Interviewer: How does a nanobody grip a surface where charged side chains, greasy patches and exposed backbone lie side by side? That is the problem posed by our target, a response regulator receiver domain-containing protein from Flavobacteriaceae.

The target sequence is MIHMKKMKIAIVDDNIVFRKLTKIAIEHSDSKDVEVLLFENGQEAFDYIKTYIEDKEQLPKVILLDLNMPVMDGWQFLEETLPINKSHSLNLVIYIVSSSNNDEDIERAKTLSDVKGYLVKPINITQINSLIAELQ

The starting nanobody is QVQLQESGGGLVQAGGSLRLSCAASGSFSSPSSWTWYRQAPGKQREWVATMDSSGSTRYASSVEGRFTLSRDNAKNTVYLQMNSLKPEDTAVYYCNLDTPGIFYWGQGTQVTVSS

Predicted complex (target, then binder):
Amino acid sequence: MIHMKKMKIAIVDDNIVFRKLTKIAIEHSDSKDVEVLLFENGQEAFDYIKTYIEDKEQLPKVILLDLNMPVMDGWQFLEETLPINKSHSLNLVIYIVSSSNNDEDIERAKTLSDVKGYLVKPINITQINSLIAELQ
Amino acid sequence: QVQLQESGGGLVQAGGSLRLSCAASGSFSSPSSWTWYRQAPGKQREWVATMDSSGSTRYASSVEGRFTLSRDNAKNTVYLQMNSLKPEDTAVYYCNLDTPGIFYWGQGTQVTVSS
């Protein structure tokens, strides 16, 4: 059996309960080859990406990104990260995860080609399984 | 995986009609909604019409009364019937399918309305 390398999924959210529950849900999903990275705000996630910008194997393939966060919010994170995603061919895939259901945020997300979806909290295991299936 | 296939675009004279289709292959989660967008050369993409999961439709004011959105659930297909076409309707039309958490996009179909 060829051993598959674990896919890294980042959760970028200032809510500790959401981060922990979502991590558990991902780890108990149908996929057994996932590693979860946790970040409390956009700045922590951006700093991580900058640190490993030349070592793509350390980078998450998927980022679950909250919009409302201190220090660097989700939109600021996208403004900083998407240009380097393109210029360095990092192939980061973004899913926004937010309590906001307002049409303006959703339409704005649709303008960003690297943003592949918008999940409204709370999220469930079925949505997580569907998201992981899209990445295979 | 879901793939969207758009069809039905083409060249038509002003006052004419076209019917665009967008067919989804694969399985996707409910509730889902279907949206058409269009983008003319040198302009920003604009919203055209949306059908939500209940089948309720909404239209941009520029197309209301002329365009009709419908669906065939058995075929996982939505249709955009475009009547009384005007040169300003010329654009690439994009189909979008919103599912819980995931956006799907078609590659677009060209509609050209000659005066």

Designer: Every structure and outcome here is computed, and none is confirmed by experiment. Numbering runs sequentially along each chain and follows no antibody scheme. Each round edits the baseline, the best binder so far.

Interviewer: We begin in CDR3. What does F103Y do?

Designer: The modelled interface deteriorates. Binder F103 rests against target I106, A109, K110, K116, G117 and Y118, with a backbone-to-backbone hydrogen bond to K116. The tyrosine variant has no reliable pose, perhaps because its hydroxyl is costly to bury there.

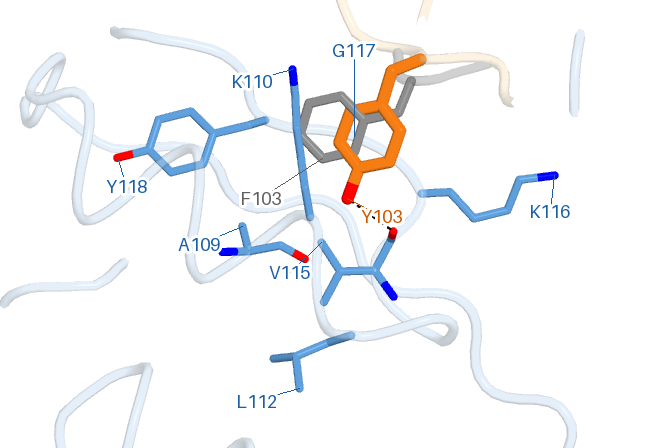
Binder edit F103Y, old side chain gray and new orange, with target residues including K110, K116 and Y118 in blue. Dashes in these pictures mark polar contacts in a single prediction; a bond that most other predictions lack is treated as absent in the text.

Interviewer: And F103L?

Designer: The modelled interaction gets weaker, and the binder cannot be placed with confidence. Leucine is still hydrophobic, but it probably cannot cover that patch as a flat ring does.

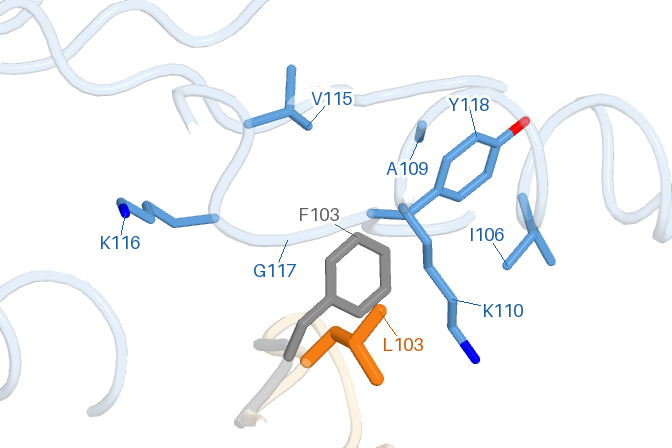
Binder edit F103L, laid onto the earlier pose, near target I106, K110 and Y118.

Interviewer: What about N96S, also in CDR3?

Designer: That weakens the modelled interaction. Binder N96 hydrogen-bonds to target K110, and serine may be too short to reach, though the variant's pose is too uncertain to tell.

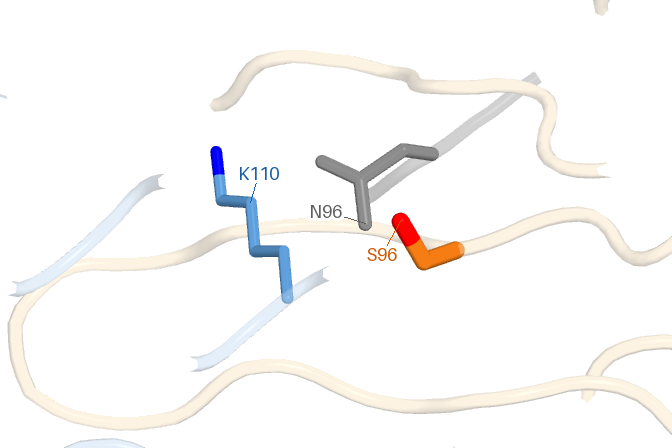
Binder edit N96S beside target K110.

Interviewer: How does I102L fare in the same loop?

Designer: The modelled interface gets worse. Binder I102 leans on target E134, while leucine yields no dependable pose. The two are equal in size, so side-chain shape seems to matter.

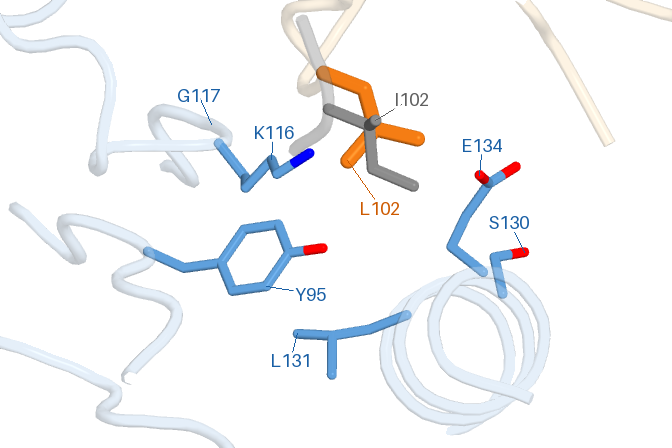
Binder edit I102L near target Y95, S130, L131 and E134.

Interviewer: And Y104F, further along CDR3?

Designer: It gives a weaker modelled interaction. Binder Y104 both touches target E134 and hydrogen-bonds to it. Phenylalanine has no hydroxyl to offer a carboxylate, which may be why the pose becomes uncertain.

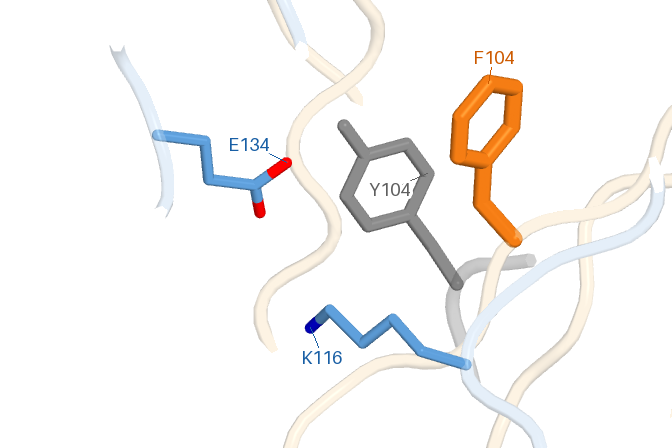
Binder edit Y104F with target K116 and E134.

Interviewer: What happens with G101N?

Designer: The modelled interface deteriorates. Binder G101, in CDR3, pairs its backbone with that of target Y118, on a strand. Asparagine leaves no clear pose, plausibly because a side chain hinders that close approach.

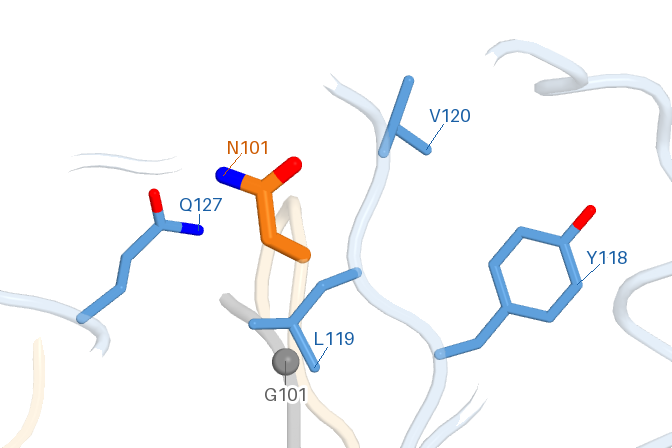
Binder edit G101N near target Y118, L119 and Q127.

Interviewer: Back at position 103, how about F103N?

Designer: The modelled interaction weakens, with no trustworthy pose. A small polar amide is probably a poor substitute for the ring against target I106, A109 and Y118. The starting design remains the baseline.

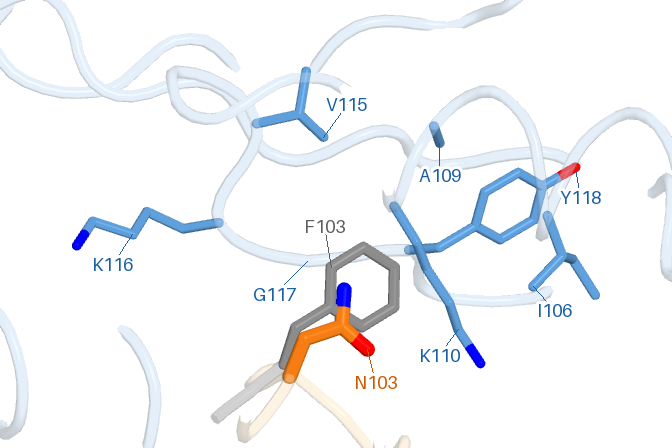
Binder edit F103N near target I106, A109, K110 and Y118.

Interviewer: Over in CDR1, what does S30F do?

Designer: The modelled interface improves, and S30F joins the baseline. Neither serine nor phenylalanine touches the target consistently at this stage, so the contacts do not explain the gain.

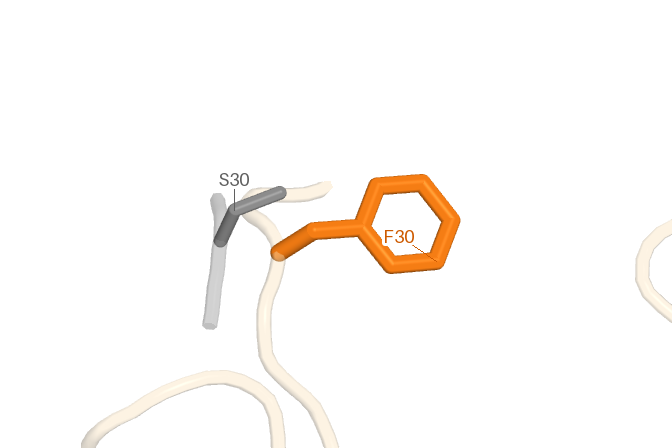
Binder edit S30F, with no target residue near enough to draw.

Interviewer: What does N96S do on this baseline?

Designer: The modelled interaction gets much weaker. Binder N96 now lies against target K110 as well as hydrogen-bonding to it. Serine again gives no reliable pose, consistent with a need for the amide's reach.

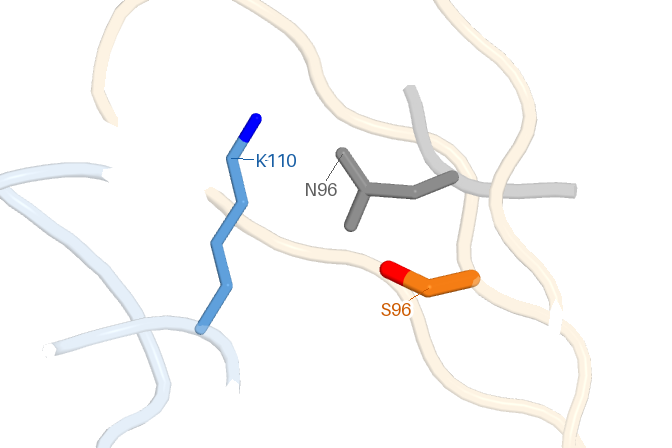
Binder edit N96S and target K110.

Interviewer: And I102D?

Designer: The modelled interface deteriorates sharply. In this baseline, binder I102 sits against target S130 and E134. Aspartate gives up hydrophobic surface and would bring a negative charge near that glutamate, either of which could account for its uncertain pose.

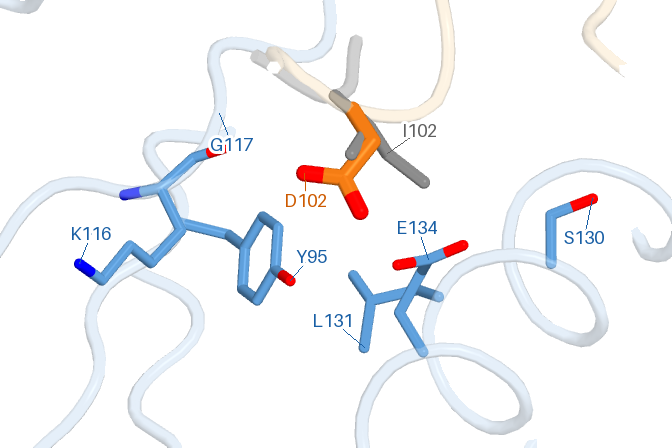
Binder edit I102D, laid onto the earlier pose, near target Y95, S130 and E134.

Interviewer: What about G101S?

Designer: The modelled interaction is weaker, and the backbone bond to target Y118 can no longer be placed with confidence. Even a small side chain seems unwelcome, whether through crowding or because the loop needs a bend that favors glycine.

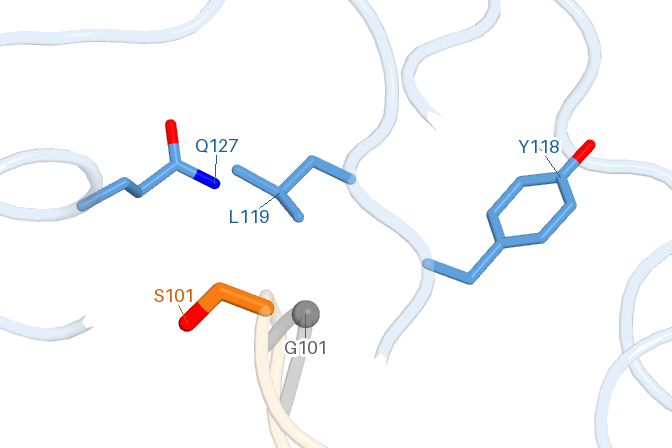
Binder edit G101S near target Y118, L119 and Q127.

Interviewer: How does F103Q turn out?

Designer: It makes the modelled interface far worse. Binder F103 covers target A109, K110 and K116 through Y118, whereas glutamine gives no settled pose. Although longer than asparagine, it presumably still lacks the broad nonpolar face needed here.

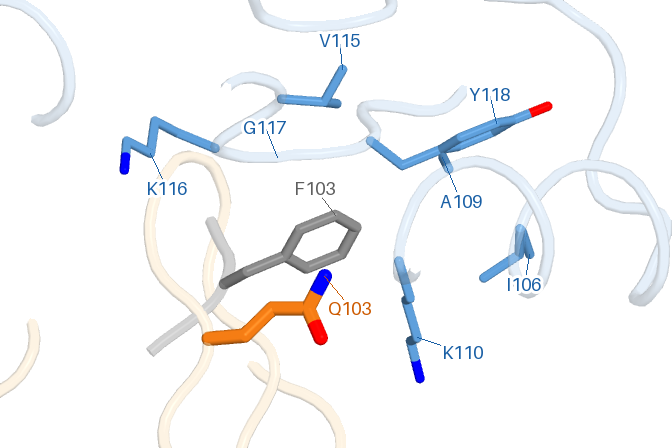
Binder edit F103Q near target A109, K110, K116 and Y118.

Interviewer: This round combines S32A in CDR1 with T99D and F103W in CDR3. What happens?

Designer: The modelled interface improves greatly, and all three edits carry forward. Binder W103 keeps the phenylalanine's contacts, including the backbone bond to target K116, and its larger ring also reaches target V115. Binder positions 32 and 99 make no lasting contact before or after.

Nearby, the backbone of binder P100 gains a hydrogen bond to target Q127, and binder I102 trades target E134 for Y95 and L131, more natural partners for a hydrophobic side chain. Since the edits arrive together, none can take the credit alone.

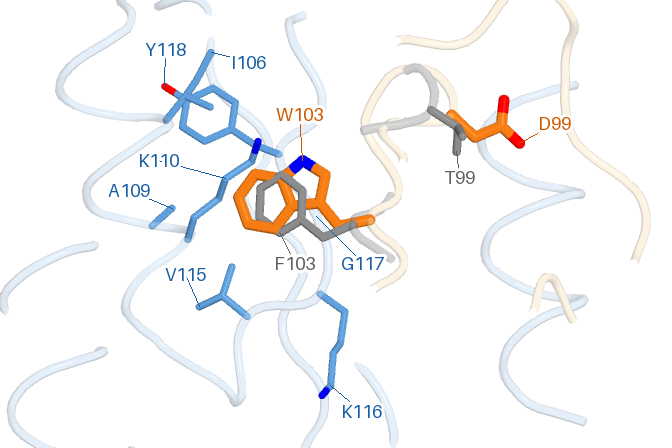
Binder edits F103W and T99D, with target residues including K110, V115 and Y118.

Interviewer: What if D99T restores the threonine?

Designer: The modelled interaction becomes far weaker and the pose unreliable, so binder D99 stays. This isolates the aspartate as important in this baseline, yet it has no steady target contact to explain why. It might shape the loop or act through longer-range electrostatics.

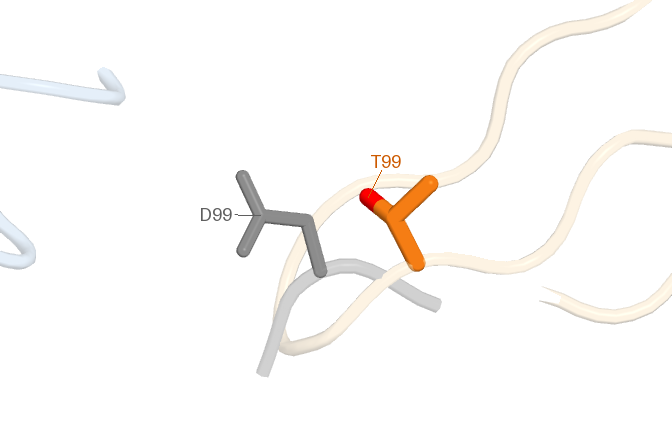
Binder edit D99T, with no target residue close enough to show.

Interviewer: What about G101Y, I102W and Y104R together?

Designer: The modelled interface deteriorates badly, leaving no credible pose. In the baseline, binder G101 pairs with target Y118, binder I102 nestles against target Y95, S130 and L131, and binder Y104 bonds to target E134. Arginine could in principle pair with that glutamate, but two bulky rings may crowd the loop. Their separate effects are unknown.

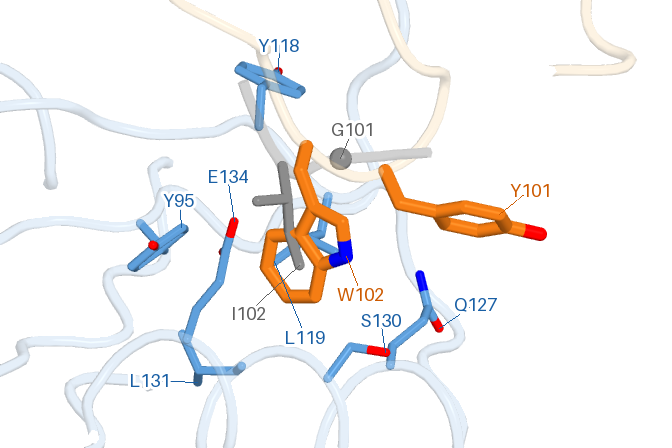
Binder edits I102W and G101Y near target Y95, Y118, S130 and L131.

Interviewer: And P100G, in CDR3?

Designer: The modelled interaction gets much stronger, making this the baseline. Glycine keeps the backbone hydrogen bond to target Q127, and the new contacts appear in CDR1. Binder S29 hydrogen-bonds to target S130, while binder F30 settles against target T126 and Q127. Removing proline's rigid ring may give both loops room to fit against that helix.

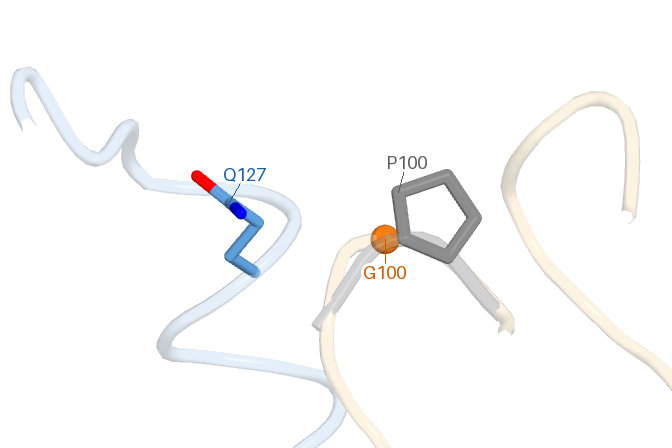
Binder edit P100G beside target Q127.

Interviewer: How do G100I, G101N and Y104P fare together?

Designer: The modelled interface is far poorer, and the baseline stands. The binder's two glycines make backbone bonds to target Q127 and Y118, and side chains may obstruct them. Proline also lacks the ring and hydroxyl that tyrosine offers target E134. With no dependable pose and three edits at once, the loss cannot be apportioned.

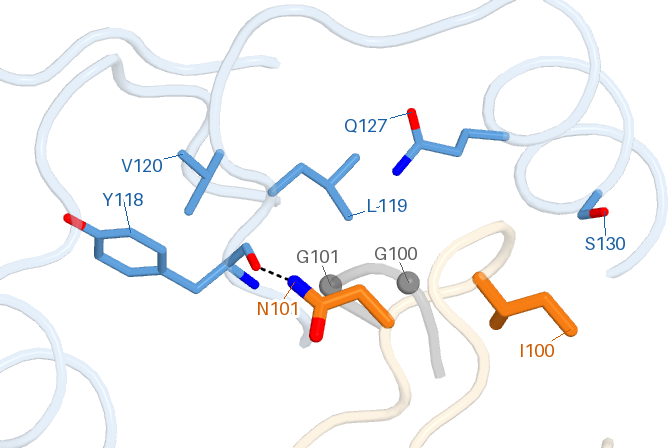
Binder edits G101N and G100I near target Y118, L119, Q127 and S130.

Interviewer: Which design comes out best overall?

Designer: The one carrying S30F, S32A, T99D, P100G and F103W. Its modelled interface is confidently placed and far better than the starting one.

Its sequence is QVQLQESGGGLVQAGGSLRLSCAASGSFSFPASWTWYRQAPGKQREWVATMDSSGSTRYASSVEGRFTLSRDNAKNTVYLQMNSLKPEDTAVYYCNLDDGGIWYWGQGTQVTVSS

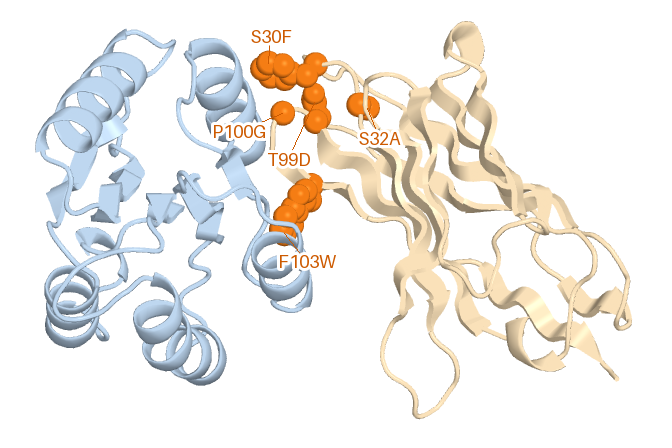
The whole final complex, target pale blue and binder pale orange, with side chains that differ from the start as orange spheres.

Interviewer: So what does this target want from a binder?

Designer: The predictions favor a CDR3 that pairs backbone with backbone, binder G101 with target Y118 and binder 103 with target K116. They favor a broad aromatic side chain at binder 103, tryptophan in the best design, and isoleucine at 102 against target Y95 and L131. Glycine at binder 100 and aspartate at 99 are also preferred, possibly for loop shape.

Polar contacts surround that core. Binder N96 and framework Y37 hydrogen-bond to target K110, with binder W105 lying against it, and Y37 also bonds to target E107. Binder Y104 and Q1 engage target E134, while in CDR1 a serine at 29 and a phenylalanine at 30 meet the same helix.

The predictions argue against adding a side chain at binder 101, shortening 96 to serine or removing the hydroxyl at 104. They also disfavor leucine or aspartate at 102, and leucine, tyrosine or an amide at 103.